The surface this nanobody covers on its target, a nonstructural protein, is made of short strands, the loops between them and neighbouring stretches of helix. It offers a mix of greasy side chains, charged groups and exposed backbone.

The target sequence: MKNCVFTLYNNLSCRYGDVMSYPTEGFAQKVLSVQLPKMNMDLSEYELCRIGEIDVQTGLIEPCPVKRIPWNSIQPLEQKAE

The starting nanobody: QVQLQESGGGLVQAGGSLRLSCAASGTLDNVLGRGWYRQAPGKEREFVATILDDGGTKYADSVKGRFTISRDNAKNTVYLQMNSLKPEDTAVYYCAVTKESGRNPFGFSSYWGQGTQVTVSS

Structure prediction before any mutation:
């Protein structure tokens, strides 16, 4: 079983920050879109990036190419009529 | 911990120029980048330009070739030279600083000025 590994890219410093893991991209978007403003961190200053996966049983990290995840990309998922 | 004071905003005709200044005071160790954002009425705040600790610069595509960011480290001041101004450059311009932080789960601390209005008339 694998979790996704993320970081935040800060546009002002052109740097990636600390590493985080969450079960899915959508989970990360929801949690961070709430958490960052509470910490006085404006969402427009950051880009959410997926950078790999971690196996939760072995701890092995597999990197992936940096994938930017827009803060507003989840809204189409709420329209599923399945 | 960091105080930022913007100056230099105002009203200018299209095609004109303005220079914004942002003086910083307080604890300036571990600064990673200094720069500018802007927010037009009814729009989201957007990145404009930054100057990094190593002197590197980055610009939003909409301002490349017209805006130049620079700094005077002796005065702890960052400048934004805005040339060939257009009505769509009308916005409140915010100075910002990002520092490295080991005390939050994201590794950054950000500080913002109160903003200065730039209005470009046609």
């Amino acid at each position: 079983m694998k979790n996704c590994v993320f970081t935040l890219y800060n546009n002002l410093s052109c740097r990636y920050g600390d590493v985080m893991s969450y079960p899915t991209e959508g989970f990360a978007q929801k949690v961070l879109s709430v958490q960052l403003p509470k910490m006085n961190m404006d969402l427009s200053e950051y880009e959410l990036c997926r950078i790999g996966e971690i196996d939760v049983q072995t701890g092995l990290i597999e990197p992936c190419p940096v994938k930017r995840i827009p803060w507003n990309s989840i809204q189409p998922l709420e329209q599923k009529a399945e | 911990q960091v105080q930022l004071q913007e100056s230099g905003g105002g009203l200018v005709q299209a095609g004109g120029s303005l220079r914004l200044s942002c003086a910083a005071s307080g604890t300036l160790d571990n600064v990673l980048g200094r720069g500018w954002y802007r927010q037009a009425p009814g729009k989201e705040r957007e990145f404009v330009a930054t100057i990094l600790d190593d002197g590197g610069t980055k610009y939003a595509d909409s301002v490349k070739g017209r805006f130049t960011i620079s700094r005077d480290n002796a005065k702890n001041t960052v400048y934004l030279q805005m040339n060939s101004l257009k009505p769509e450059d009308t916005a409140v311009y915010y100075c910002a600083v990002t520092k490295e932080s080991g005390r939050n789960p994201f590794g950054f601390s950000s500080y913002w000025g109160q903003g200065t209005q730039v209005t470009v008339s046609s």

Residues are numbered sequentially along each chain, not by an antibody scheme. Every structure and effect here comes from comparing computed predictions, and none is measured. Each candidate is made by editing the template, the best binder so far, and is judged against it.

What does P105→F do to the predicted strength of the complex? Nothing notable, so the template stays. In the binder's CDR3, P105 rests against target M39, whereas the phenylalanine only grazes target D18. Neither the old contact nor the larger ring seems to count for much.

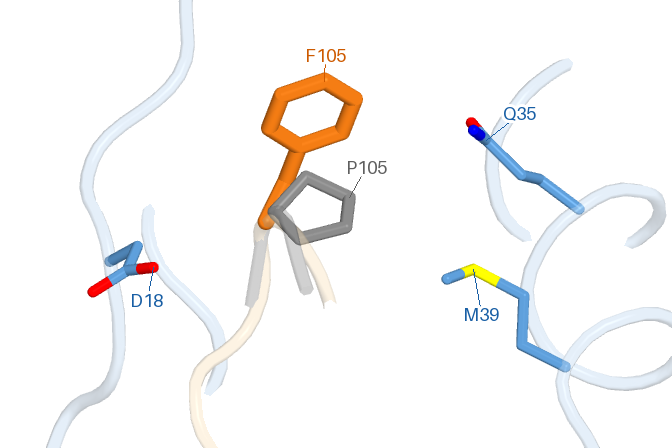
P105→F near target D18, Q35 and M39, with the old side chain gray, the new one orange and target residues blue. Dashes in these pictures mark polar contacts in a single prediction; the text goes by what most predictions agree on, which may be fewer bonds.

Is T50→Y expected to help or hurt? It hurts badly and is dropped. T50, in CDR2, lies against target L12 and hydrogen-bonds to its backbone. With tyrosine, the binder has no dependable modelled position, probably because the ring cannot fit where the small threonine does.

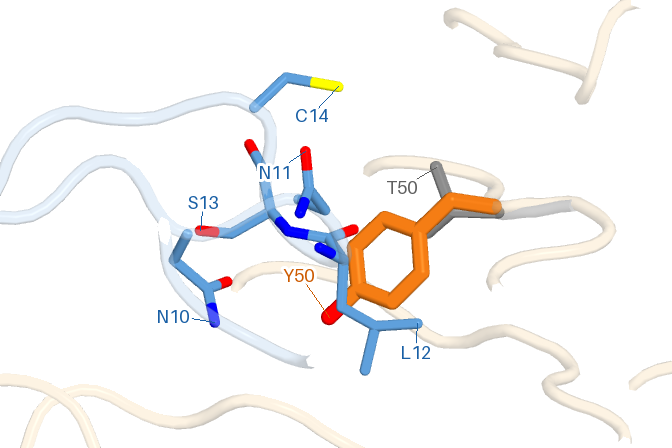
T50→Y laid onto the template's pose, beside target N10 through C14.

Is R34→M + T98→A + N104→S + P105→E predicted to be the better binder? No, it is comparable, and the template stands. In CDR3, alanine at 98 gives up threonine's contact with target N10 and its hydrogen bond to target E45, touching target L12 and S13. S104 lets go of target M39, E105 keeps that contact, and CDR1 position 34 still only brushes target L12. The bond to E45 looks dispensable, though other changes could mask its loss.

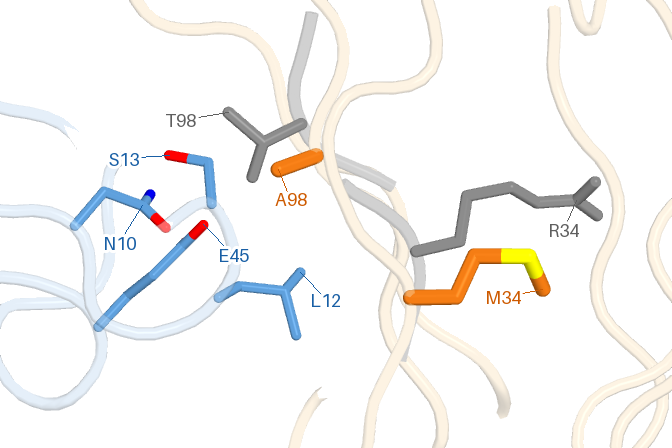
T98→A and R34→M, with target N10, L12, S13 and E45.

Would you expect L32→M + L52→S + P105→S + F108→L to improve on the template? The prediction is a long step backward, so it is set aside. In the template, the binder's L32 (CDR1) meets target S13 and R15, L52 meets target S13 and C14, P105 meets target M39, and F108 spreads over target N10, R15 through G17 and Y46. The candidate cannot be placed reliably, and no single edit can be blamed.

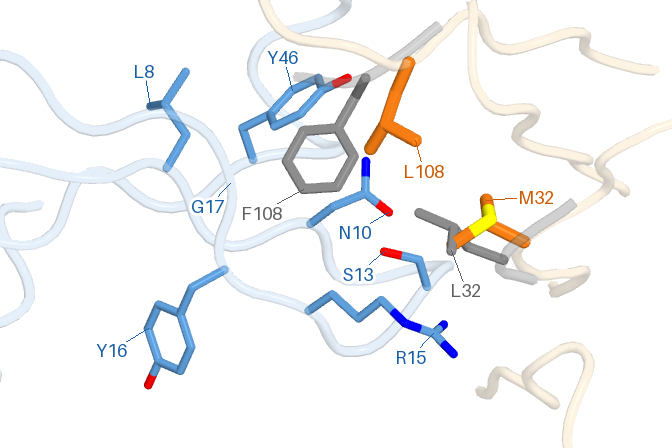
F108→L and L32→M, with target residues including S13, R15 and Y46.

Should F108→S be considered a downgrade? No, it is predicted to be a lateral move, and the template remains. Serine retains only a light touch on target N10 and Y46, and binder T98 loses its bond to target E45, while binder K58 gains one to target N11. The contacts do not explain why losing so broad a ring costs so little, but a long list of neighbours evidently need not make a residue essential.

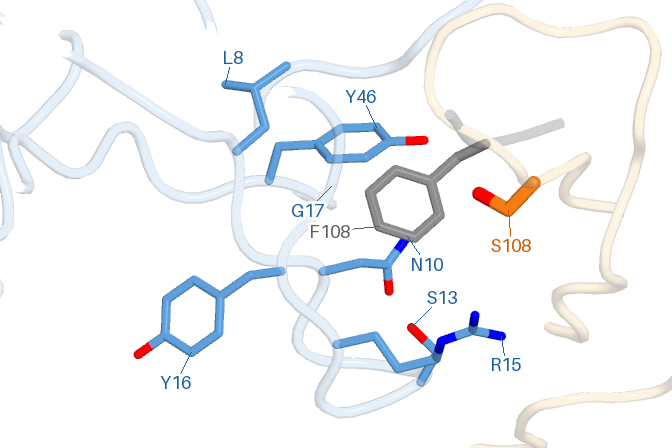
F108→S, with target residues including N10, R15, Y16 and Y46.

What does A96→W do to the computed strength of the complex? It weakens it greatly and goes no further. A96, at the base of CDR3, just reaches target L12. With tryptophan no convincing arrangement emerges, which suggests that there is little spare room here.

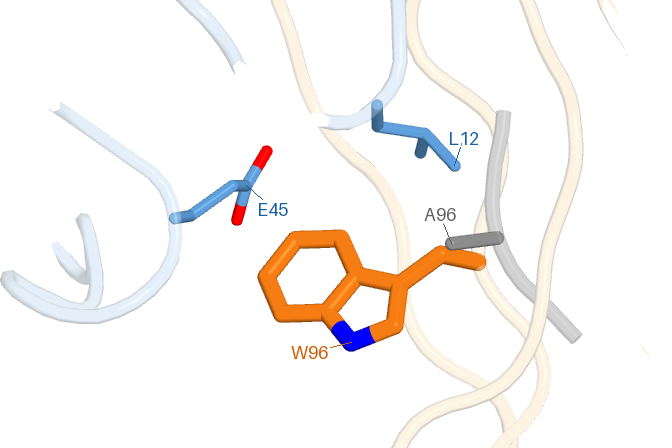
A96→W, with target L12 and E45.

Does G107→Q + S110→H help or hurt in the prediction? It hurts and is discarded. In the template's CDR3, the backbone of G107 hydrogen-bonds to target D18, and S110 bonds to target E45 and Y46. The candidate's placement is uncertain. Glutamine may restrict the loop or histidine may crowd the serine's partners, but the pair cannot be separated.

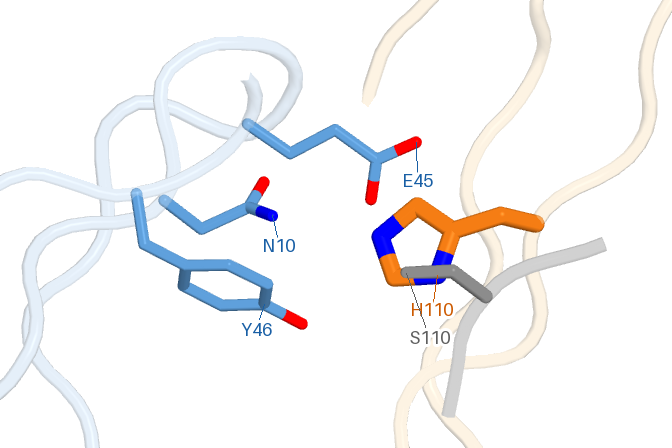
S110→H, with target N10, E45 and Y46.

Is R34→M + N104→S the better predicted binder? No, it is about level, and the template is unchanged. Position 34 skims target L12 either way, while 104 goes from resting on target M39 to glancing off target D18, M39 and M41. Both positions appear peripheral.

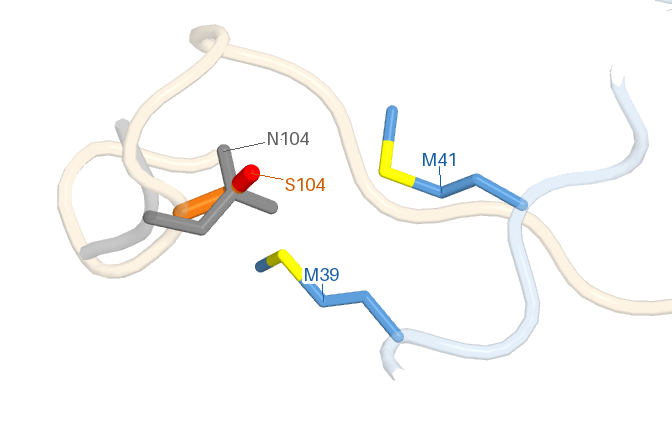
N104→S, with target M39 and M41.

Would you say R34→M + V97→T + T98→V + N104→S is an improvement? Yes, a large predicted one, and it becomes the template. Valine resembles threonine in shape but has a methyl in place of the hydroxyl, so position 98 loses its bond to target E45 and nestles against target N10, L12 and S13. T97, M34 and S104 make only faint contacts. In the framework, binder Y37 gains a bond to the backbone of target S44, and R45 reaches target D42. Since the edits at 34 and 104 were neutral together, the gain probably comes from 97, 98 or both.

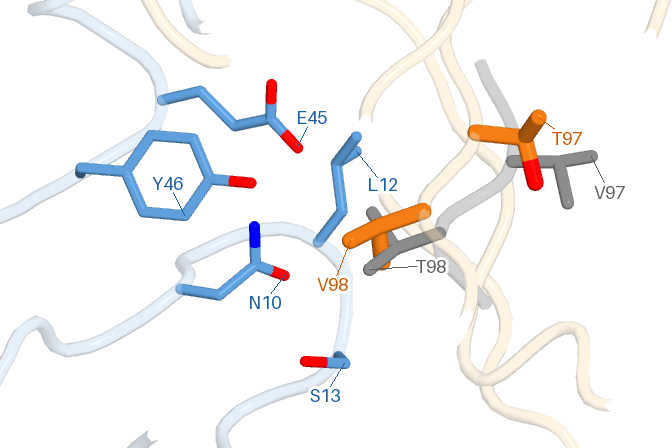
T98→V and V97→T, with target N10, L12, S13, E45 and Y46.

Is G35→L a downgrade from this template? Yes, a severe one as modelled, and it is rejected. G35, in CDR1, sits at the edge of target L12, and the leucine version finds no trustworthy fit. A branched side chain probably intrudes on space that the target's own leucine needs.

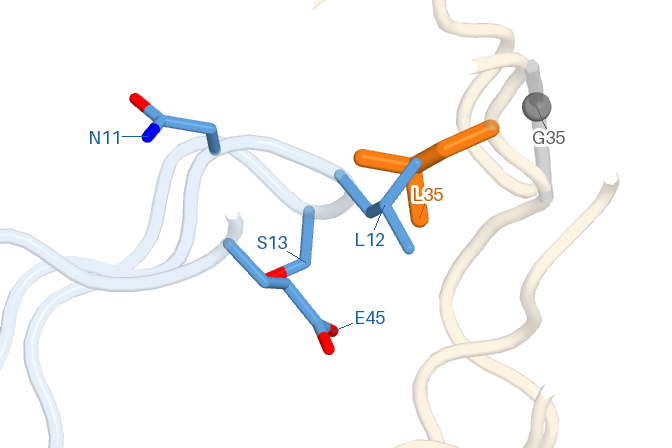
G35→L laid onto the template's pose, with target N11, L12, S13 and E45.

What does V98→T + P105→S + F106→W + F108→N do to predicted binding? It weakens it sharply, so the template holds. Binder F106 occupies a largely hydrophobic pocket of target L8, M20, L32, Q35, L36, M39 and M41, and pairs backbone to backbone with target D18. Tryptophan keeps much of the pocket but loses target L32 and Q35. Both it and S105 hydrogen-bond to target D18, while G107 no longer does. T98 leaves target N10, and N108 has no stable partner. The loop appears to reseat less favourably, though the blame cannot be divided.

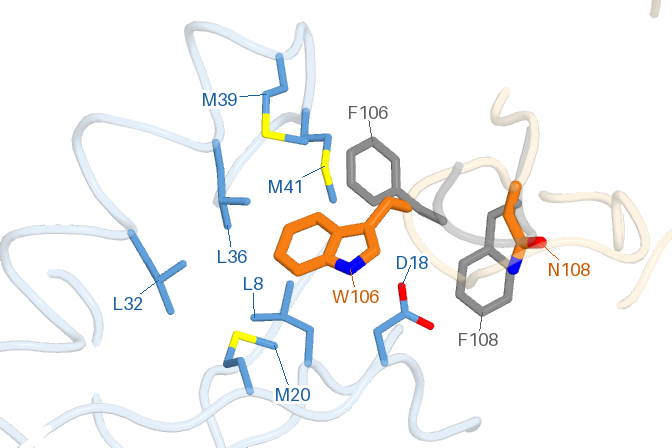
F106→W and F108→N, with the old binder laid onto the new pose near target L8, D18, M20, L36, M39 and M41.

Should T50→I + F108→M help or hurt? It is predicted to hurt a great deal and is left behind. The template has T50 on target L12 and F108 across target R15 through G17, but the candidate's position is unresolved. Isoleucine cannot make threonine's hydrogen bond to the target backbone. Because 108 tolerated serine earlier, position 50 is the likelier culprit, although this pair does not prove it.

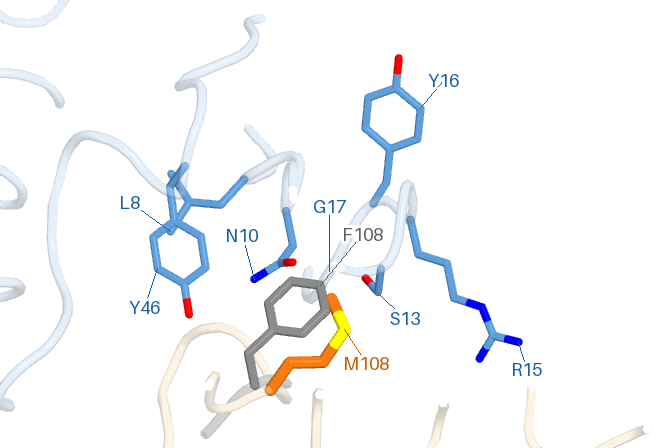
F108→M, with target residues including N10, R15, Y16 and Y46.

Is G33→A predicted to be the better binder? Yes, and it takes over as the template. In CDR1, glycine hardly reaches target L12 and S13, whereas alanine's methyl sits against both, plausibly filling a small gap. Binder Y37 also trades its bond to target S44 for one to target N11, and framework W112 gains a bond to the backbone of target N40.

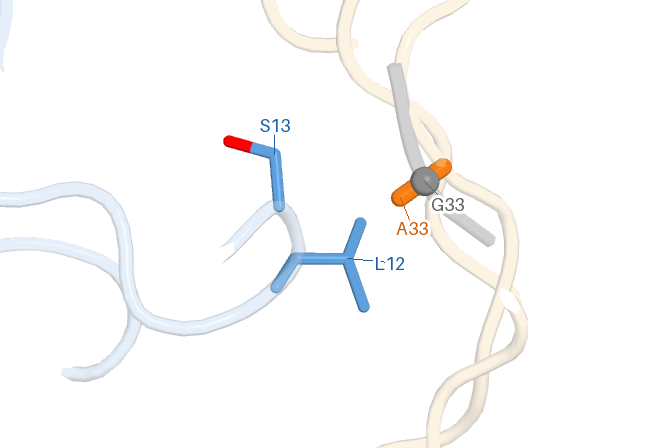
G33→A, with target L12 and S13.

Would you take K58→Y + F106→L for an improvement? The prediction puts it far behind, and it is not kept. In CDR2, tyrosine rests on target C14, which lysine only brushed. Leucine at 106 still touches target L8, L36 and M41 and reaches Y46, but loses target M20, L32, Q35 and M39 and the backbone pairing with D18. An underfilled pocket is the natural reading, though Y58 may contribute.

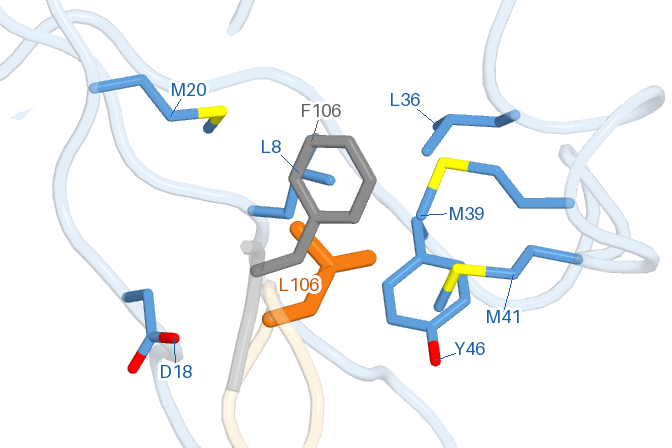
F106→L, with target L8, D18, M20, L36, M39, M41 and Y46.

Should V98→T count as a downgrade? Yes, it is predicted to be worse, so valine stays. Threonine hydrogen-bonds to target N10 and E45 but loses contact with target L12, and the bonds from binder Y37 to target N11 and from W112 to target N40 disappear. This edit isolates position 98, and suggests that nonpolar contact with L12 is worth more here than hydrogen bonds that water could also supply.

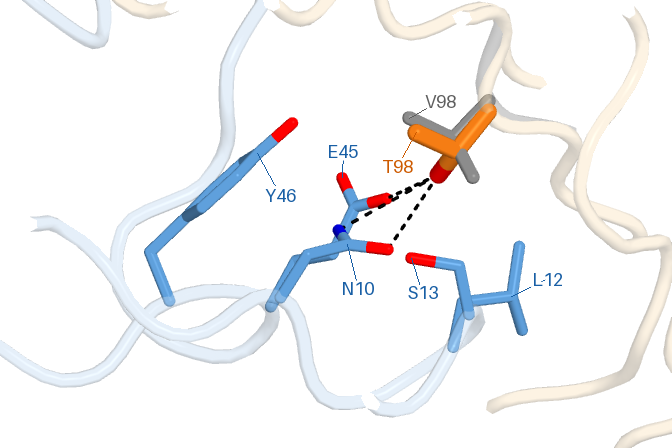
V98→T, with target N10, L12, S13, E45 and Y46.

What does D53→E + G102→S do to the modelled strength of the complex? It strengthens it, and both edits enter the template. In CDR2, D53 forms a salt bridge with target R15, while the longer glutamate has no lasting partner. Position 102, in CDR3, makes no consistent contact before or after. The contacts do not explain this gain, and neither edit can claim it alone.

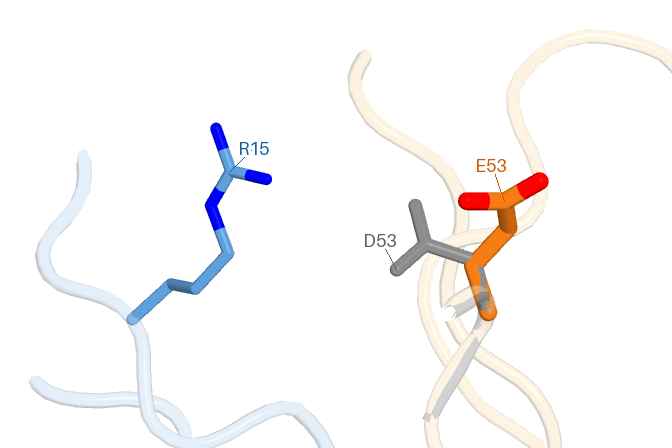
D53→E, with target R15.

That candidate is the best overall. It carries G33→A + R34→M + D53→E + V97→T + T98→V + G102→S + N104→S, has a confidently modelled interface, and is predicted to bind far better than the starting nanobody.

Its sequence: QVQLQESGGGLVQAGGSLRLSCAASGTLDNVLAMGWYRQAPGKEREFVATILEDGGTKYADSVKGRFTISRDNAKNTVYLQMNSLKPEDTAVYYCATVKESSRSPFGFSSYWGQGTQVTVSS

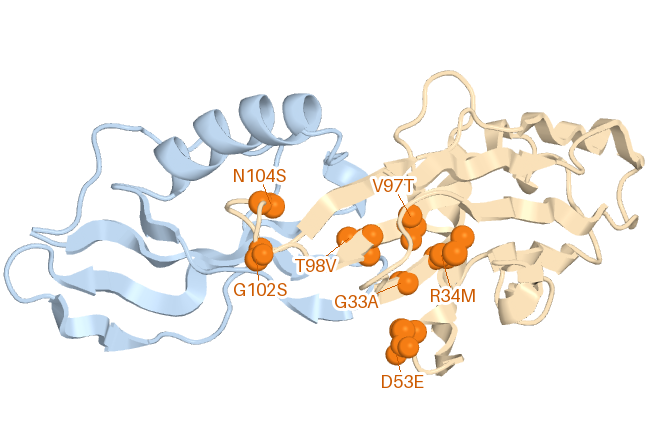
The final complex, with the target pale blue, the binder pale orange and side chains that differ from the start as orange spheres.

So what does this target want? The predictions favor a close fit around target L12, with alanine at binder position 33, valine at 98 and threonine at 50, bonded to the target backbone. They also favor keeping F106 in the pocket lined by target L8, M20, L36, M39 and M41, although its replacements come only alongside other edits. Polar support comes from binder S110 at target E45 and Y46, and from framework Y37, R45 and W112 at target N11, D42 and N40 respectively. Binder positions 34, 104 and 105 appear forgiving, and 108 can accept serine. The predictions argue against bulky side chains at 35, 50 and 96, and against trading nonpolar contact with target L12 for extra hydrogen bonds at 98.